The site on this S100-P-like protein from Centroberyx poses a mixed chemical problem. Its helices present oily methionine, leucine and aromatic side chains, next to charged residues and a glycine-containing loop. A binder must cover the oily surface while compensating for the water it strips from polar groups.

Target sequence: MGRISQSMMSLIEIFNEYAAAEGNANTLTKTEVKKLFEEEIPTYLTGGKNQVEVDKLIQDLDEDGDSEVNFSEFMILISNLSCNFYEMMTAS

Starting minibinder, 87 residues: SPGEIDYPAVIERAKEKAREIYEEFASQVSPEKARIIRRDYEEVMEYLDDLLRKAEKGSREEAKEYAVKAMQAVLGFQAFANFVANN

Folding the sequences together gives this model.
Amino acid sequence: MGRISQSMMSLIEIFNEYAAAEGNANTLTKTEVKKLFEEEIPTYLTGGKNQVEVDKLIQDLDEDGDSEVNFSEFMILISNLSCNFYEMMTAS
Amino acid sequence: SPGEIDYPAVIERAKEKAREIYEEFASQVSPEKARIIRRDYEEVMEYLDDLLRKAEKGSREEAKEYAVKAMQAVLGFQAFANFVANN
Repeated sequence: MGRISQSMMSLIEIFNEYAAAEGNANTLTKTEVKKLFEEEIPTYLTGGKNQVEVDKLIQDLDEDGDSEVNFSEFMILISNLSCNFYEMMTAS
Repeated sequence: SPGEIDYPAVIERAKEKAREIYEEFASQVSPEKARIIRRDYEEVMEYLDDLLRKAEKGSREEAKEYAVKAMQAVLGFQAFANFVANN
């Protein structure tokens, strides 16, 4: 399996693991998103003294207004983080 | 060299981005909000300086980990500054 497919499978598996913890198995609750960040991207939450509000991230991504994050919205978040990482990692 | 990432340089660019974020928000908000953002900015910059020193002394693998932490911290700072500015 190529490295791109491995990366995509890892993202799907991570999403499913956290989404299955409570409630609807196909979406991330606010609590599940926060736990995912704490365990997978911890320094993002601690980059400011007063923790970044997960509510704000859900609000910005939540297109249907139900306060849960589906896989498509999760991938938008990952894309934004990845693009910002890429920008900082490369010289202009 | 093409394709070889300079992880200490990544941390320096993360510091530059943090400064740009701070200056942008500080110019647009009340003095009280600017003070809140500045305090966090100063702590983030101290953390990034520590990561840079470690990346310069560590193995390439360690420097990569420090660079990832630096990039995460800067994006976390940006999210925090935005939250303060709008609330």

All structures and binding effects here are computed predictions, and nothing has been measured. Each candidate is compared with the working design, the best one so far, and every mutation is in the binder.

## Candidate 1

Problem: What follows from E to M at position 43, Y to E at 47 and A to E at 79?

Solution: Computed binding goes down sharply, leaving no reliable pose. On helix 2, E43 originally forms a salt bridge with target K49. Y47 and helix 3's A79 only graze target T43 and Y44, respectively. Charge near Y44 may be costly, but the mutations cannot be judged separately.

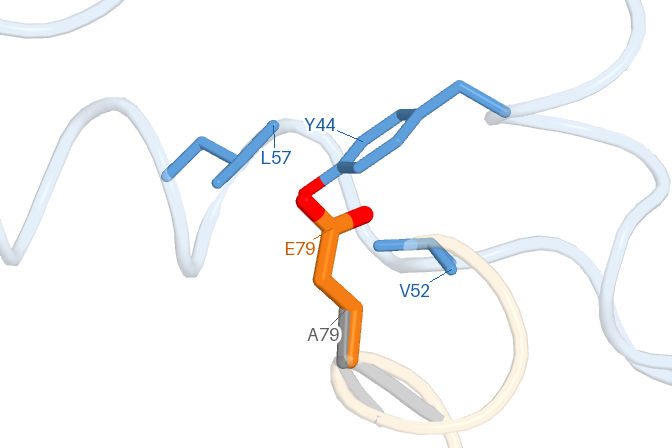
A to E at position 79, overlaid on the earlier pose, with the old side chain gray, the new one orange and target Y44, V52 and L57 blue. These views use one predicted model apiece and draw its polar contacts as dashes; the description keeps to bonds found in a majority of the models.

## Candidate 2

Problem: What does R to M at position 13 do?

Solution: The modelled interaction gets weaker, and the pose becomes uncertain. R13, on helix 1, hydrogen-bonds to the backbone of target M88 and M89 and rests against A91. Methionine's nonpolar side chain may suit this stretch of accessible backbone poorly.

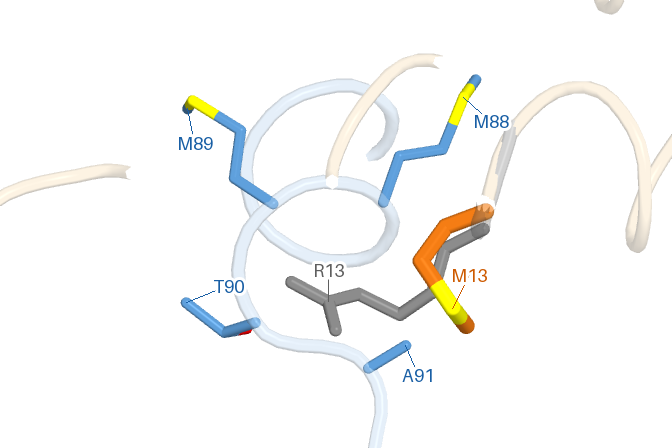
R to M at position 13, beside target M88, M89, T90 and A91.

## Candidate 3

Problem: How do V to P at position 10, K to N at 17 and N to W at 82 fare?

Solution: The modelled interface deteriorates severely, with no dependable placement. In the working design, V10 touches target M89, K17 engages target N84, E87 and M88, and N82 brushes target K56. Proline may distort helix 1 and asparagine may lack lysine's reach, though neither effect is isolated.

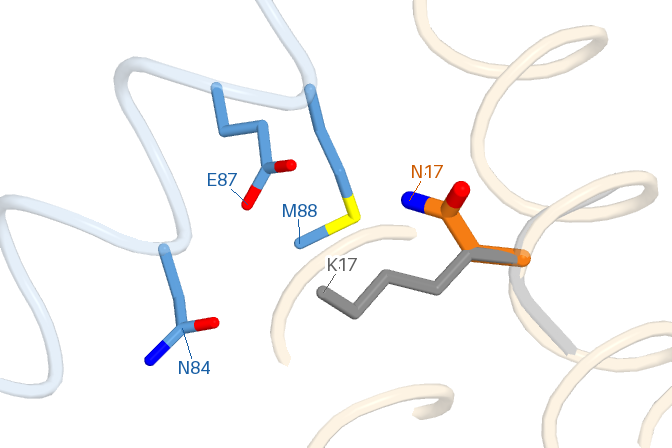
K to N at position 17, overlaid on the earlier pose near target N84, E87 and M88.

## Candidate 4

Problem: What about K to E at position 17 alone?

Solution: Computed binding drops steeply, and no clear pose emerges. K17 hydrogen-bonds to target N84, pairs with E87 and lies against M88. Glutamate is shorter and oppositely charged, so it probably covers M88 less well and repels E87.

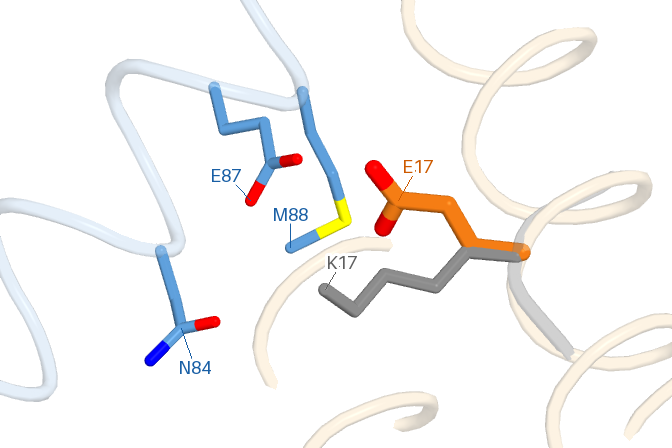
K to E at position 17, overlaid on the earlier pose near target N84, E87 and M88.

## Candidate 5

Problem: What is the effect of R to P at position 13?

Solution: The modelled interaction gets much weaker, with no trustworthy pose. Proline cannot donate arginine's hydrogen bonds to target M88 and M89. It also lacks a backbone NH, so it likely disrupts helix 1, which could explain why it costs more than methionine.

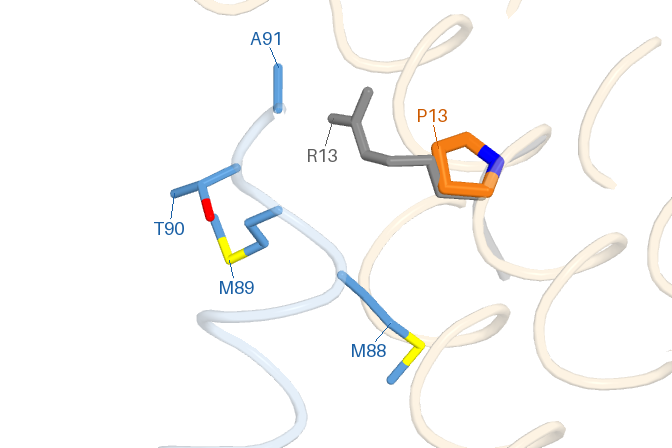
R to P at position 13, overlaid on the earlier pose beside target M88 through A91.

## Candidate 6

Problem: What comes of K to Q at position 69, Q to E at 72 and A to K at 85?

Solution: Computed binding goes up, and these helix 3 mutations enter the working design. Q69 still touches target T43. E72 keeps the hydrogen bond to T43 and the packing against target I41, T43 and F85, and adds Y44. K85 makes no lasting contact. Elsewhere, binder D40 gains a hydrogen bond to target N50, and binder Y47 settles against target T43 and G47. The fit seems closer, but no single mutation can take the credit.

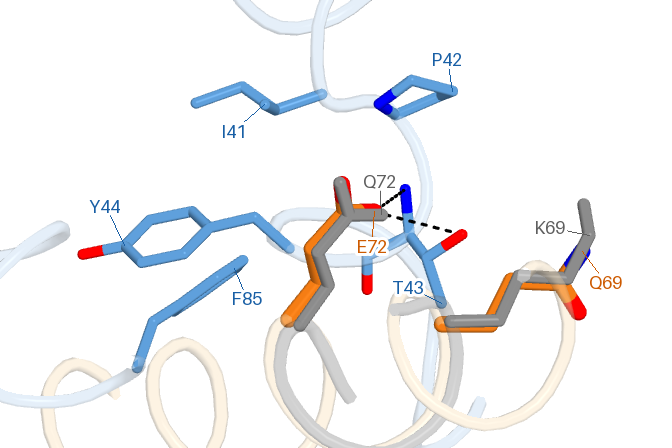
Q to E at position 72 and K to Q at 69, with target I41, T43, Y44 and F85.

## Candidate 7

Problem: How does Y to I at position 47 fare?

Solution: The modelled interface improves, so I47 is kept. Tyrosine lies against target T43 and G47, whereas isoleucine meets T46. Binder D40 trades its hydrogen bond with target N50 for one to the G48 backbone and a salt bridge with K49, which binder F80 now also touches. The smaller side chain may let helix 2 fit the target loop better.

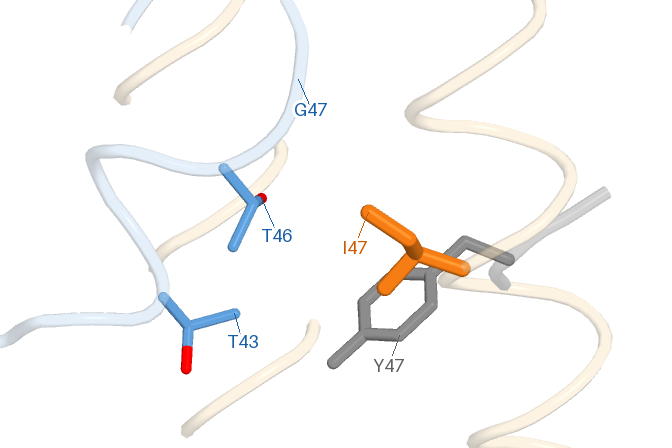
Y to I at position 47, with target T43, T46 and G47.

## Candidate 8

Problem: What happens with K to F at position 17, F to D at 77 and F to L at 80?

Solution: Computed binding goes far down, and the binder cannot be placed reliably. Phenylalanine cannot reproduce K17's polar bonds to target N84 and E87. F77 only skims target K49, but F80 covers K49, V52 and L57, which leucine may do less well. Each mutation's share is unknown.

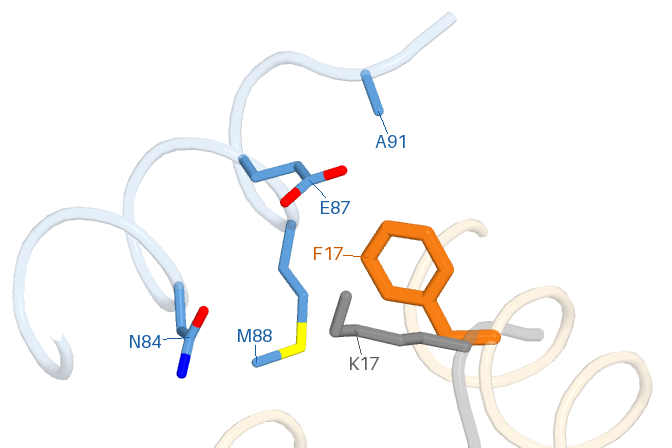
K to F at position 17, near target N84, E87, M88 and A91.

## Candidate 9

Problem: What does V to Y at position 68 change?

Solution: The modelled interaction weakens. V68, on helix 3, hardly reaches target F85, while tyrosine rests against target M89. That added contact does not explain the decline.

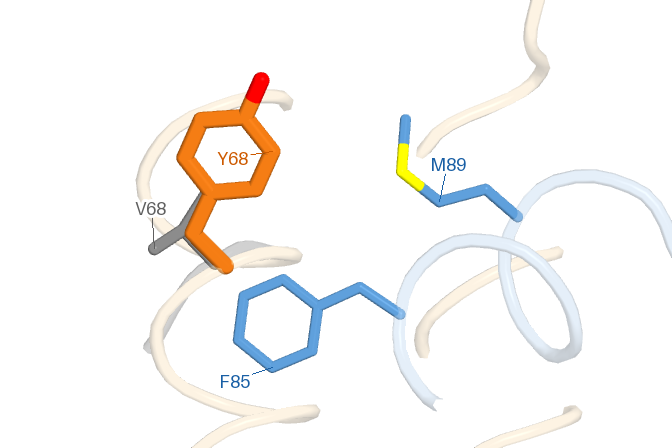
V to Y at position 68, beside target F85 and M89.

## Candidate 10

Problem: What follows from F to S at position 83?

Solution: The modelled interaction gets much stronger, and S83 joins the working design. F83, on helix 3, lies against target V52 and K56; serine instead touches and hydrogen-bonds to target D60. Binder R39 gains a hydrogen bond to the target's G48 backbone and a salt bridge with E53, while binder D40 packs against K49. A small hydroxyl group plausibly suits this charged patch, and removing the ring may let helix 2 settle.

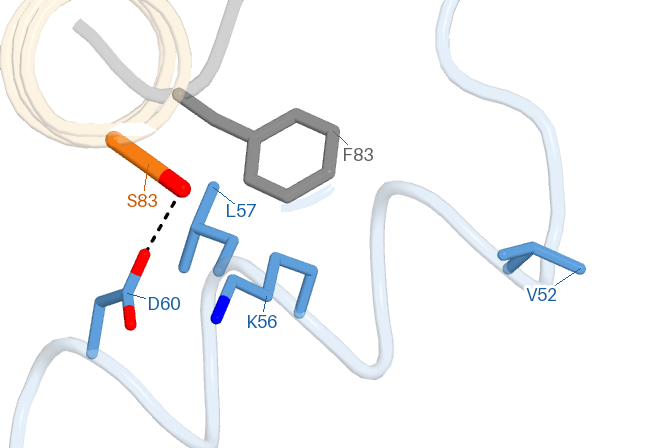
F to S at position 83, with target V52, K56, L57 and D60.

## Candidate 11

Problem: How does the design respond to L to K at position 75?

Solution: Computed binding falls a long way, with no convincing pose. L75, on helix 3, nestles among target Y44, L81, N84, F85 and M88. Lysine would probably bury an unpaired charge in this largely hydrophobic pocket.

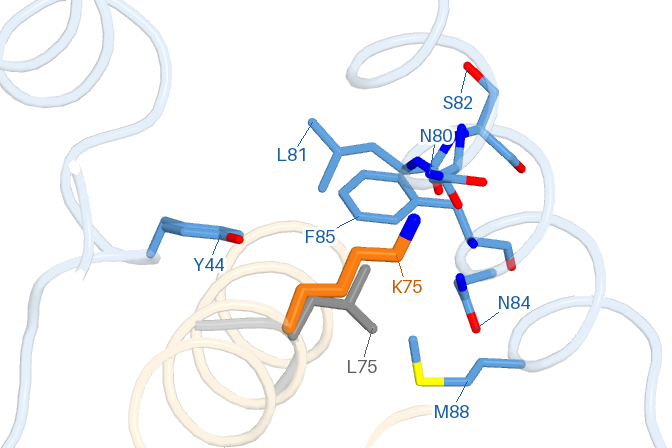
L to K at position 75, overlaid on the earlier pose among target Y44, L81, N84, F85 and M88.

## Candidate 12

Problem: What results from E to K at position 43?

Solution: Computed binding stays about level, and the working design keeps E43. By now E43 lies along target G47 and G48, without its original salt bridge. Lysine does likewise, suggesting that this contact depends little on charge. Binder S83 loses its packing against target D60.

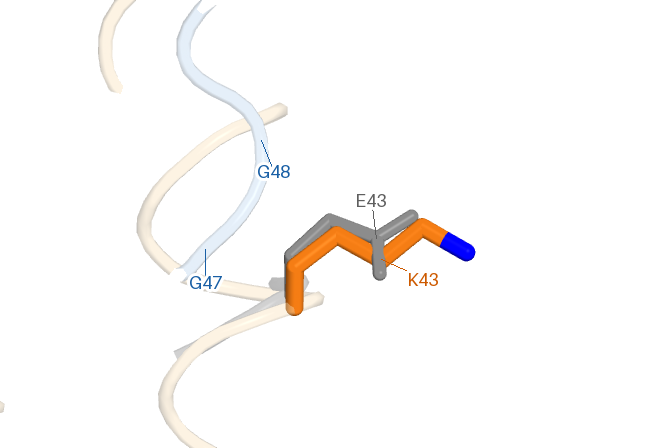
E to K at position 43, beside target G47 and G48.

## Candidate 13

Problem: What does A to W at position 79 do?

Solution: The modelled interface deteriorates greatly, leaving the pose unresolved. A79 now fits against target Y44 and L57, where there is probably too little room for tryptophan's rings.

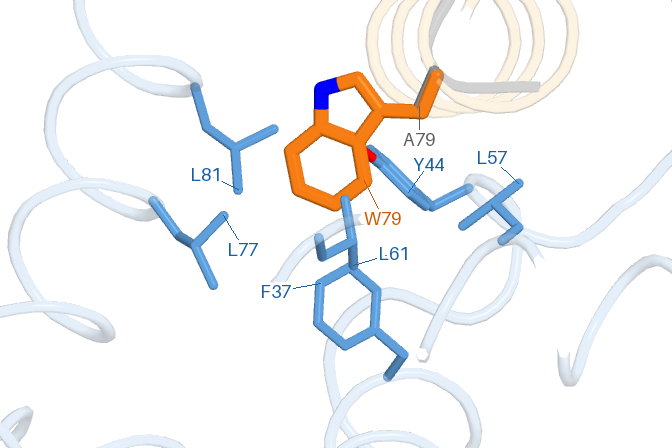
A to W at position 79, overlaid on the earlier pose among target F37, Y44, L57, L61, L77 and L81.

## Candidate 14

Problem: What comes of D to Q at position 40, E to V at 43 and E to N at 72?

Solution: A far weaker modelled interaction results, with no reliable placement. D40 and E43 normally hold the target loop from G47 to K49, while E72 hydrogen-bonds to target T43 amid I41, Y44 and F85. Losing D40's charge or E72's reach could contribute, but the effects are entangled.

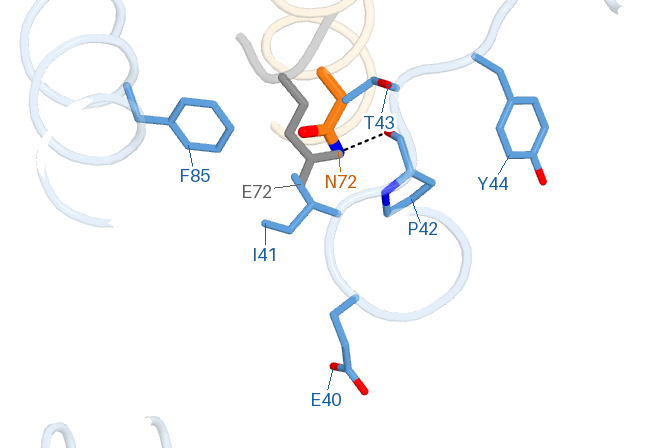
E to N at position 72, with target I41, T43, Y44 and F85.

## Candidate 15

Problem: How does R to Q at position 13 fare?

Solution: Computed binding is essentially unchanged, and R13 stays. Glutamine loses the backbone hydrogen bonds but touches target M88 and A91, while binder K17 regains a lapsed salt bridge with target E87. Those hydrogen bonds thus appear dispensable here. Polarity may distinguish glutamine from methionine, although they are tested in different working designs.

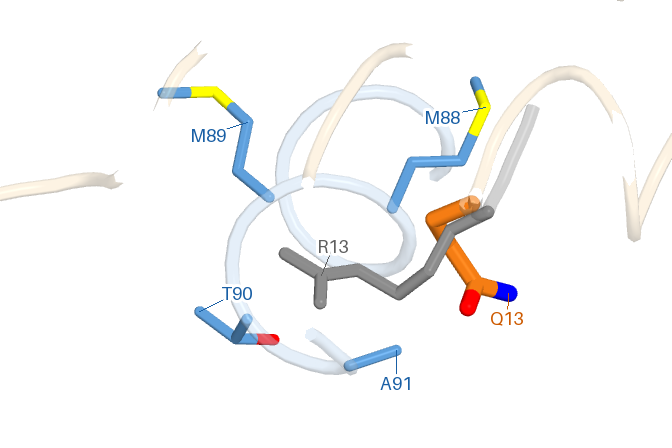
R to Q at position 13, beside target M88 through A91.

## Candidate 16

Problem: What happens with R to L at position 39, M to L at 71 and L to F at 75?

Solution: Computed binding goes down heavily. L39 loses arginine's bonds to target G48 and E53. L71 preserves contact with target F85, M88 and M89, but F75 no longer meets Y44 or L81. Binder D40 and E43 release target G48, and A79 leaves target Y44, although E43 pairs with target K49. Both a looser loop and a poorer pocket fit are plausible causes.

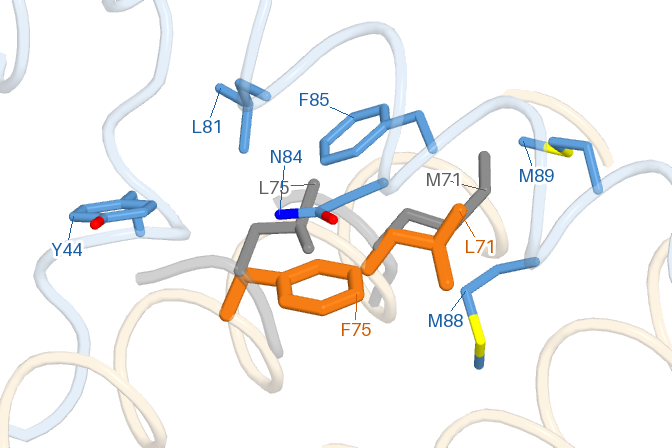
L to F at position 75 and M to L at 71, with target Y44, L81, N84, F85, M88 and M89.

## What the target wants

The best design is candidate 10, with far stronger predicted binding than the start. It carries I47, Q69, E72, S83 and K85.

Final sequence: SPGEIDYPAVIERAKEKAREIYEEFASQVSPEKARIIRRDYEEVMEILDDLLRKAEKGSREEAKEYAVQAMEAVLGFQAFANSVKNN

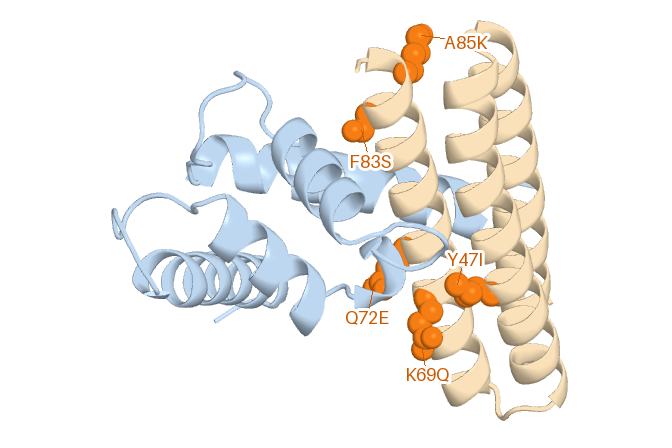
The final complex, with the target pale blue, the binder pale orange and side chains that differ from the start as orange spheres.

The predictions favor a hydrophobic center on helix 3. Leucine at 75 and a small residue at 79, flanked by M71 and F80, cover target Y44, L57, L81, F85, M88 and M89. Beside them, binder E72 hydrogen-bonds to target T43.

Around that center, they favor serine at 83 facing target D60, and isoleucine at 47 against target T46, each in place of an aromatic ring. Binder R39 and D40 supply charges complementary to target E53 and K49. On helix 1, the preference is for lysine at 17 and a polar arginine or glutamine at 13, while position 43 on helix 2 accepts either charge.

The predictions argue against positive charge at 75, negative charge at 17, large aromatics at 68 or 79, and proline in helix 1.